Changes to a minibinder against Microbacterium uridine kinase

The target is uridine kinase from Microbacterium.

Target sequence: MRDTSATAVFDALVADITQHYGRGRILVAIEGPSAEATARFADDLAGAIRAQGRSANRASAHGDAYRPDEDDTALRATLAEFRKEDGDGYLLVDGRFLLSPRLRGAWHFRVWLEGDVPLSPESYAEQVKYVRDEAPRGQADAIYDVTTPDGPKRIWSDSC

Starting binder: SSSDDGKDISREEAERMAQELVDLLAALEDLDEAGDDSASAQQRREALDARVLQRFAQLHELVSPEMMNVIFRTVLRFVEEVQRRRRRRQ

Predicted complex (target, then binder):
Amino acid sequence: MRDTSATAVFDALVADITQHYGRGRILVAIEGPSAEATARFADDLAGAIRAQGRSANRASAHGDAYRPDEDDTALRATLAEFRKEDGDGYLLVDGRFLLSPRLRGAWHFRVWLEGDVPLSPESYAEQVKYVRDEAPRGQADAIYDVTTPDGPKRIWSDSC
Amino acid sequence: SSSDDGKDISREEAERMAQELVDLLAALEDLDEAGDDSASAQQRREALDARVLQRFAQLHELVSPEMMNVIFRTVLRFVEEVQRRRRRRQ
Repeated sequence: MRDTSATAVFDALVADITQHYGRGRILVAIEGPSAEATARFADDLAGAIRAQGRSANRASAHGDAYRPDEDDTALRATLAEFRKEDGDGYLLVDGRFLLSPRLRGAWHFRVWLEGDVPLSPESYAEQVKYVRDEAPRGQADAIYDVTTPDGPKRIWSDSC
Repeated sequence: SSSDDGKDISREEAERMAQELVDLLAALEDLDEAGDDSASAQQRREALDARVLQRFAQLHELVSPEMMNVIFRTVLRFVEEVQRRRRRRQ
């Protein structure tokens, strides 16, 4: 029963993604302040993609600190390697700071997770500074509340 | 009255503490909007940033993880609203 509810959420997200990105080498970012929550979400999404007979790969990009002026060289190399391979498929990258403007052009689809809490006071302040300075939530194509990790809930953006 | 209760502080107290964080962030926004690039303005920004960190550290010690989540989400909602207002003025 519980798995059926979560399955429906991820099946709907797969439909949203594939509506516009059904072919090619597709890059999906899954960002939130918790490494556990983002990895779990990305794993569940990968499972839902694979259940439809599509290829889904996983990578993680969790920095320890917010560094707005760094080049993200290792991440960009990972994305470039995936894009050069043959065949249709998805690369799902979980992490922090992925929706920053300097990475804006890297992703076909962007997921923002909220409702989980960073583990430390330094991480709270860092997340607040990131949100203040770069407004990442506004860059997302889909937003989920993951307060209950087994049952993520879609948040429909209020344009007002 | 008592921030030293230490455990499940009331919702009202948690909202007051979240408001104090919001006030610090509003002061940072006011400073940024003023456009003052002087050394004294930079010192004020650094002091406000340090106070934000210090307040988060205090809250982390005083509240449950569930209450911390409520406070943090409230603070983030404020910051996002400020961003939305800033975009509308442009």

All structures and outcomes here are computed, so each change in binding is a prediction and not a measurement.

The first variant applies N69R+F72M to the starting binder, which serves as the reference. In binder helix 3, N69 hydrogen-bonds to the backbone of target G115 and touches V117, while F72 lies against target P118, Y124, Q127 and V128. The pair is predicted to be neutral, and the reference stays. R69 forms a salt bridge with target D116 and M72 retains most of the ring's partners, which may make the exchange an even one.

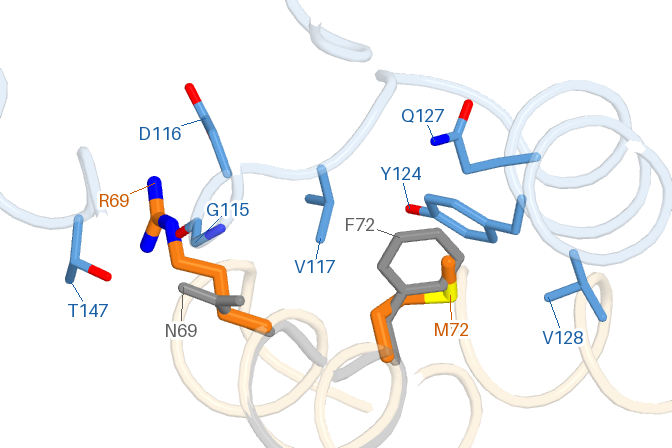
F72M and N69R near target D116, V117 and Y124, with old side chains gray, new ones orange and target residues blue. Each close-up shows one of several predicted models, with close polar atoms joined by dashes; the text counts only contacts that most of the models share.

R73M+R87Q replaces two binder arginines: R73 touches target G115 and pairs with D145, and R87 grazes target A135. The predicted effect is neutral. M73 only brushes the target loop and Q87 has no lasting contact, so the D145 salt bridge seems dispensable, although a new hydrogen bond from binder N69 to target Y124 may compensate.

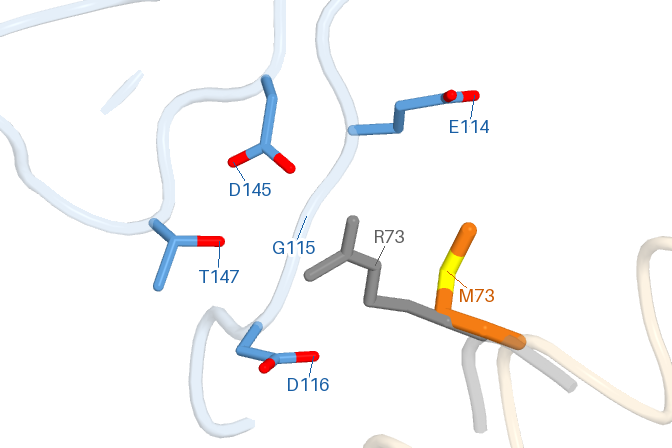
R73M beside target G115, D116 and D145.

L53N+F56I+V75W+L76W alters the hydrophobic face of helices 2 and 3. L53 and F56 together cover target P121, E122, Y124, A125 and V128; V75 and L76 also meet V128, and L76 reaches V131. The variant is predicted to be strongly deleterious. It cannot be placed reliably on the target, perhaps because it removes nonpolar surface from one helix while crowding the other with tryptophans.

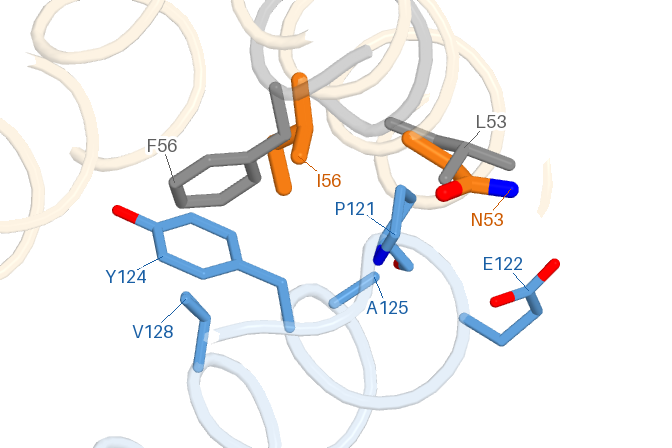
F56I and L53N near target P121, Y124 and A125.

D37Q+V79A combines a change at loop residue D37, which has no stable target partner, with one at V79, which rests on target V131 and R132. It is predicted to be beneficial and becomes the reference. A79 still touches R132, and binder E80 no longer sits near the like-charged target E114. A smaller side chain may let helix 3 settle more comfortably, but neither change is tested alone.

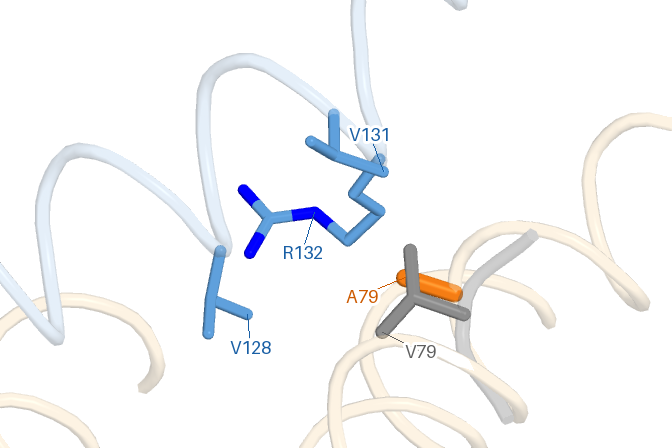
V79A facing target V128, V131 and R132.

Next comes D49E+M68K+R73F+L76V. In the new reference, D49 forms salt bridges with target K129 and R132, M68 touches Y124, R73 pairs with D116, and L76 sits on V128 and V131. The prediction is strongly deleterious, with no dependable model of the complex. Putting a charge beside Y124 and shortening L76 are plausible causes.

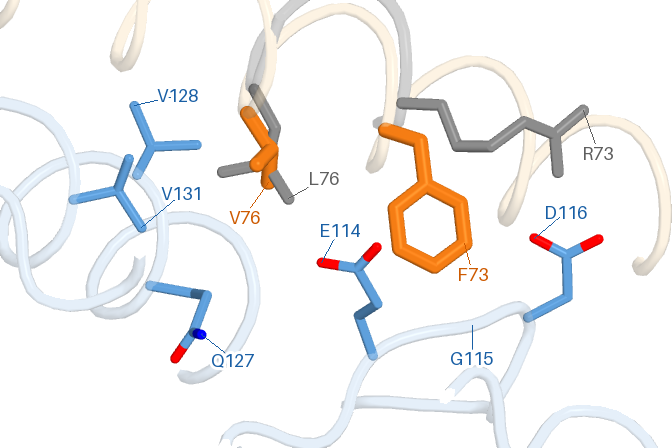
L76V and R73F overlaid on the reference pose, with target D116, V128 and V131.

In L28F+R45E+F56E+E80Q, the outgoing L28 touches target R132, and R45 pairs with D133 while lying near the positive K129 and R132. Binder F56 covers the patch around target Y124, and E80 meets target V131 and R137. This set is predicted to be highly deleterious. E56 hydrogen-bonds to the backbone of Y124 and A125 but leaves P121 and V128, while E45 disengages. The likeliest cost is a carboxylate where a ring had covered nonpolar surface.

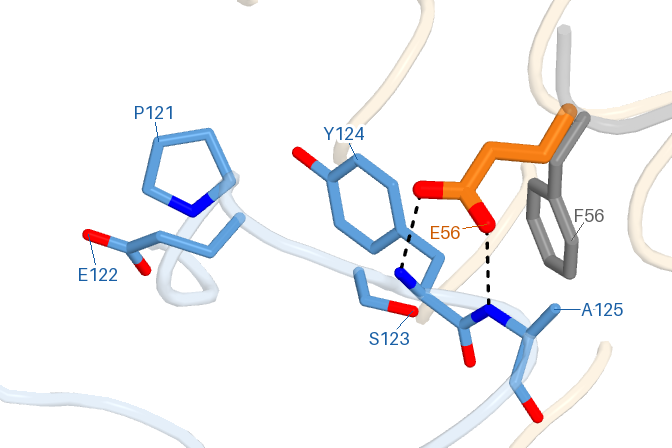
F56E near target S123, Y124 and A125, with the reference overlaid on the variant's pose.

R45Q+L53M+A57P+A79Y changes R45, the partner of target D133, along with L53 on target P121, E122 and A125, A57 at the edge of P121, and A79 on R132. A large deleterious effect is predicted. M53 keeps only A125, binder F56 loses P121, and Y79 spreads across target V128, V131 and R132. Proline may distort helix 2, and tyrosine may be too large for its site.

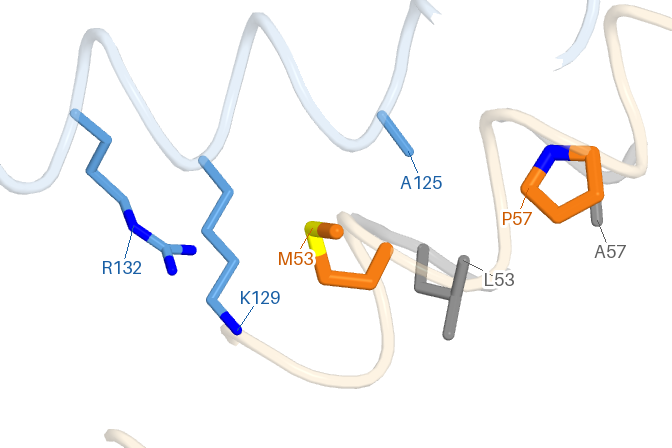
L53M and A57P with target A125, K129 and R132, the reference overlaid on the variant's pose.

D49K+F56K+E80L+R87I replaces the aspartate paired with target K129 and R132, the ring beside target Y124, and the helix 3 residues near target V131, R137 and A135. It is predicted to be strongly deleterious, and no trustworthy binding arrangement emerges. K49 would face positive charges and K56 a largely nonpolar patch, either of which could account for the result.

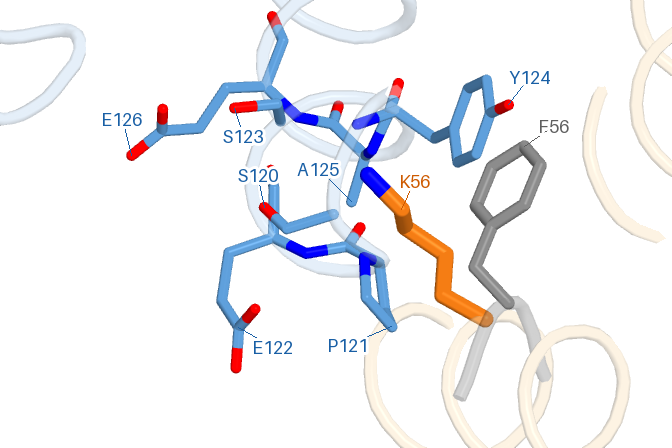
F56K overlaid on the reference pose, near target P121, Y124 and A125.

F56L+F72L+R73E+Q83L exchanges both phenylalanines that meet target Y124 and V128. It also replaces R73, paired with target D116, and Q83, which hydrogen-bonds to the backbone of target R132. The outcome is predicted to be markedly deleterious. Neither L56 nor L72 reaches V128, E73 finds no partner, and L83 lacks the hydrogen bond. Thinner coverage of the target helix probably contributes.

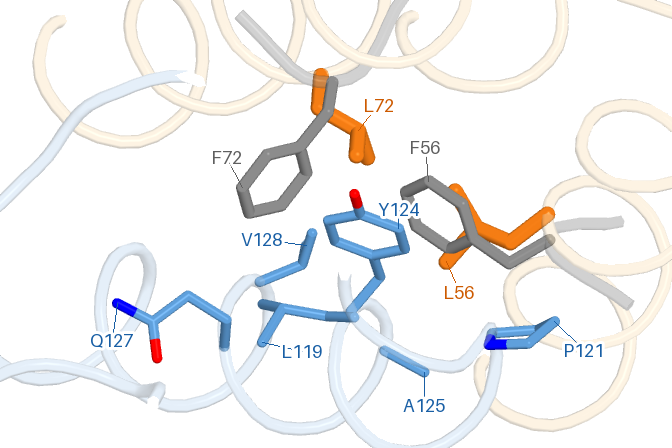
F56L and F72L around target P121, Y124 and V128.

With L28F+R45Q+H60N+F72V, the residues replaced are L28 on target R132, R45 by D133, H60 on P121, and F72 on L119, Y124, Q127 and V128. The combination is predicted to be neutral and is not kept. F28 and N60 hold the same partners, Q45 has none, and V72 touches only Y124. As with F72M, position 72 appears able to do without an aromatic ring.

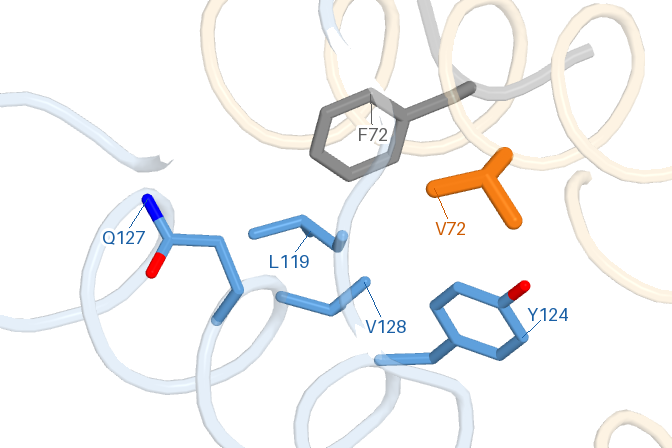
F72V beside target L119, Y124, Q127 and V128.

F56A+R73Q+A79F+E80Y acts on the ring spanning target P121 to V128, the arginine paired with target D116, and the neighbors facing target V131, R132 and R137. It is predicted to be strongly deleterious. The binder shifts and A56 loses touch with the target. F79 reaches target V128, and Q73 and Y80 hydrogen-bond to target G115 and W112 respectively, but these additions apparently cannot offset the disturbed packing.

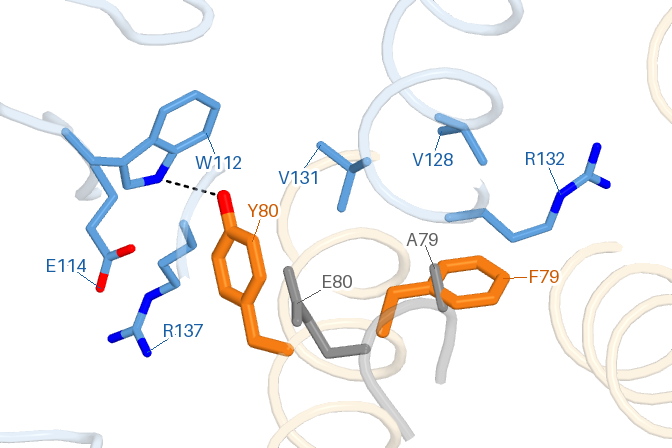
E80Y and A79F near target W112, V128, R132 and R137.

In A57K+E80D+Q83G+R87Q, the outgoing A57 and R87 only skim target P121 and A135. E80 lies on target V131 and R137, and Q83 touches target A135 and bonds to the R132 backbone. The variant is predicted to be beneficial and is carried forward as the reference. K57 rests on P121 and forms a salt bridge with target E122, D80 stays on R137, and G83 makes a backbone-to-backbone hydrogen bond with R132. Binder V82 now meets R132, and the hydrogen bond from binder R86 moves to the backbone of target D133. Both the added charge pair and a closer approach of helix 3 could help, though their effects cannot be separated.

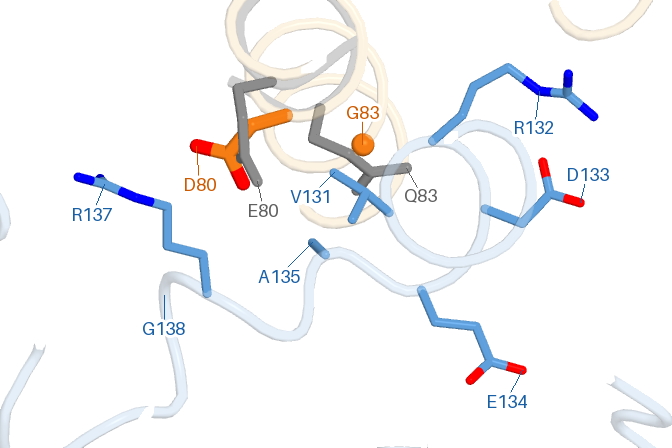
Q83G and E80D beside target V131, R132, D133 and R137.

F56Y+D80N adds a hydroxyl to the ring on target P121, Y124, A125 and V128, and removes the charge next to target R137. This is predicted to be deleterious. Y56 has the same partners as before and N80 moves to target V131, while binder L28 loses target R132 and R86 its bond to D133. The cause could be a poorly accommodated hydroxyl or weaker attraction to R137; the contacts do not decide between them.

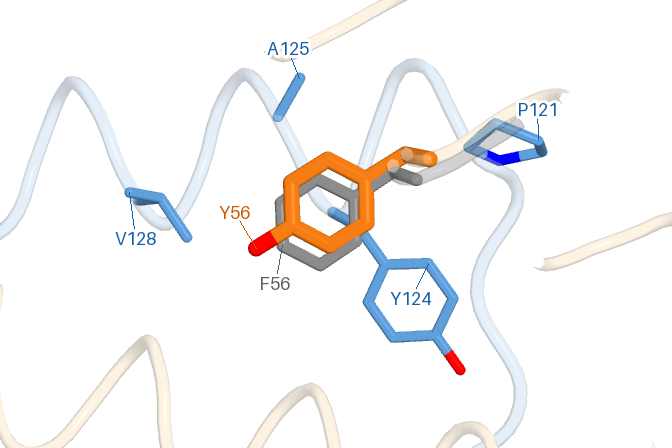
F56Y among target P121, Y124, A125 and V128.

H60I+A79M+V82H+G83Y replaces H60, which now hydrogen-bonds to target Y124, and the small helix 3 residues lining target R132. The predicted result is strongly deleterious. I60 keeps its packing without the hydrogen bond, M79 touches only R132, H82 disengages and Y83 makes only glancing contact. Binder D49 also loses its salt bridge to R132, consistent with bulk disrupting a close fit.

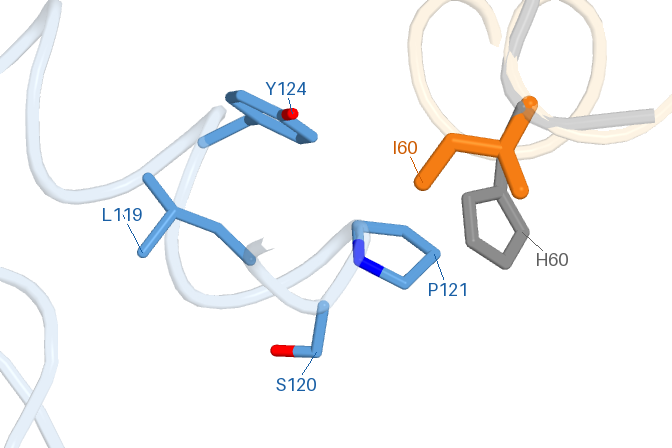
H60I near target P121 and Y124.

D49Q+V75L changes the aspartate that bridges target K129 and R132 and the valine on target V128. It is predicted to be deleterious. Neither new side chain holds a steady contact. Target R132 pairs instead with binder E29 and D32, which seemingly does not make up for the original charge pairing and packing.

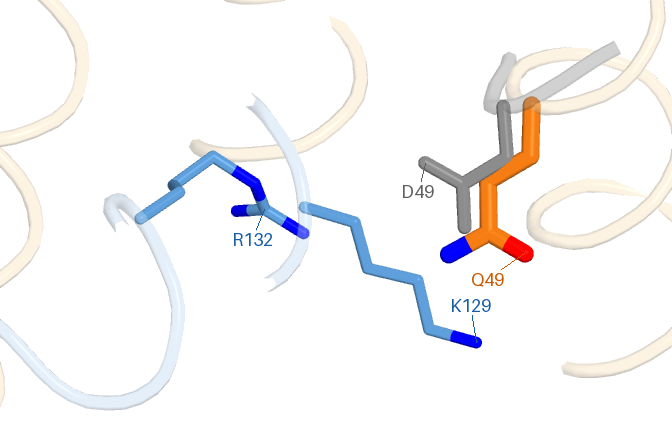
D49Q with target K129 and R132.

P65I+R73M involves P65, which has no regular target contact, and R73, which in this reference touches target G115 and hydrogen-bonds to T147. The pair is predicted to be neutral, leaving the reference unchanged. I65 reaches target P118 and M73 grazes D116. This second neutral result with R73M suggests that the arginine's polar contacts add little.

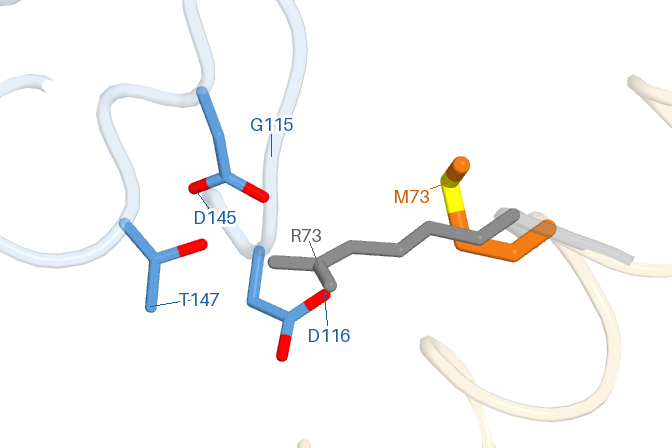
R73M near target G115, D116 and T147.

L25P+F56L+M68R+V82L alters L25 on target V128, F56 on the patch from P121 to V128, M68 on Y124 and V82 on R132. A deleterious effect is predicted. P25 and R68 make no stable contact, L82 hardly reaches R132, and both L56 and binder V75 miss V128. Lost nonpolar coverage is a likely reason, possibly compounded by proline in helix 1.

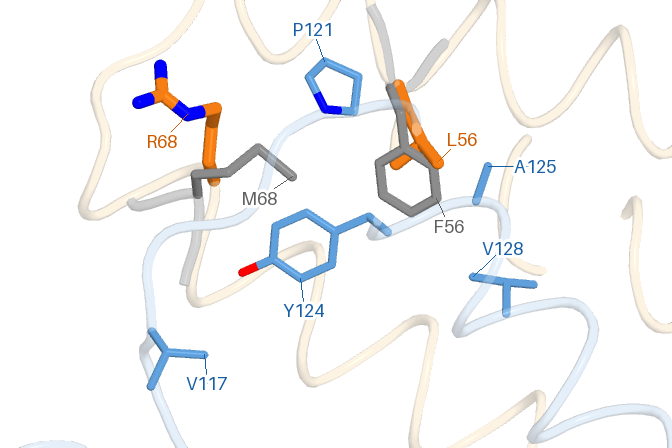
F56L and M68R around target P121, Y124 and V128.

L53F+A79L enlarges L53, which sits on target P121, E122 and A125, and A79, which meets target V131 and R132. It is predicted to be strongly deleterious. L79 gains target V128, but F53 and binder F56 both lose P121, and binder K57 loses its salt bridge with E122. Extra volume at either site may lever helix 2 out of position.

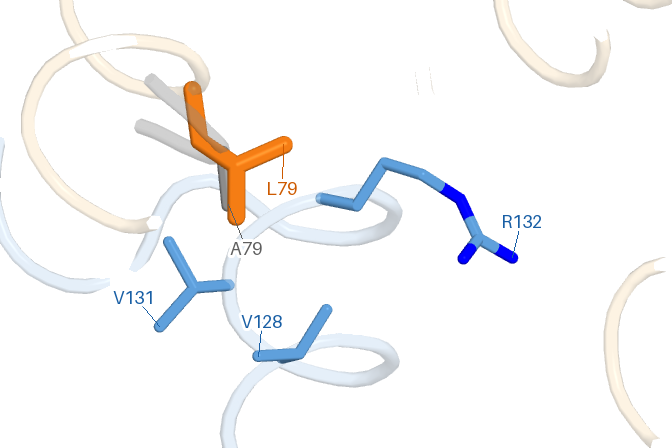
A79L facing target V128, V131 and R132.

The best design overall carries D37Q+V79A and A57K+E80D+Q83G+R87Q. Together these changes are predicted to be strongly beneficial relative to the start, and the interface is modelled with confidence.

Final binder: SSSDDGKDISREEAERMAQELVDLLAALEDLDEAGDQSASAQQRREALDARVLQRFKQLHELVSPEMMNVIFRTVLRFADEVGRRRQRRQ

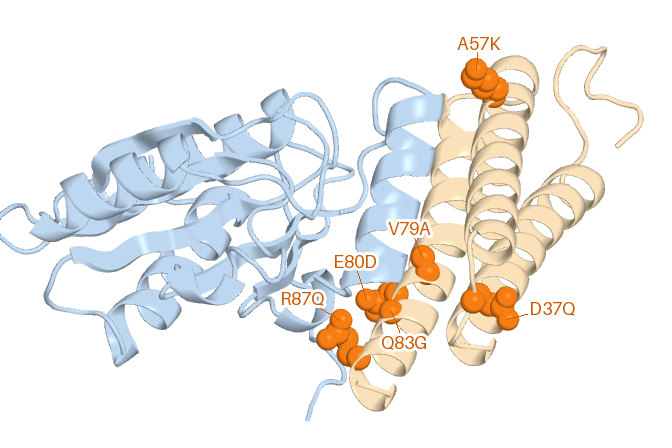
The final complex, with the target pale blue, the binder pale orange and side chains that differ from the start as orange spheres.

The predictions favor a binder that closely covers the nonpolar face of the target helix formed by P121, Y124, A125, V128 and V131. Binder L53, F56 and L76 are central to that coverage, supported by L25, M68 and V75. Phenylalanine is the preferred residue at 56: every variant replacing it, even with tyrosine, is predicted to be deleterious, although each also carries other changes. Position 72 accepts methionine or valine in the combinations tried, and position 73 does not appear to need its charge.

Where binder helix 3 passes target V131 and R132, the predictions favor small side chains, namely A79, V82 and G83, with the last allowing the two backbones to hydrogen-bond. Around the nonpolar center they favor complementary charges: binder D49 against target K129 and R132, K57 against E122, and D80 near R137.

The changes to avoid, all judged from combined variants, are charges at binder positions 56 and 68, replacement of D49, prolines within helices 1 and 2, and leucine or anything larger at 79. Reaching more target residues with a bigger side chain does not by itself improve predicted binding when the rest of the interface loses its fit.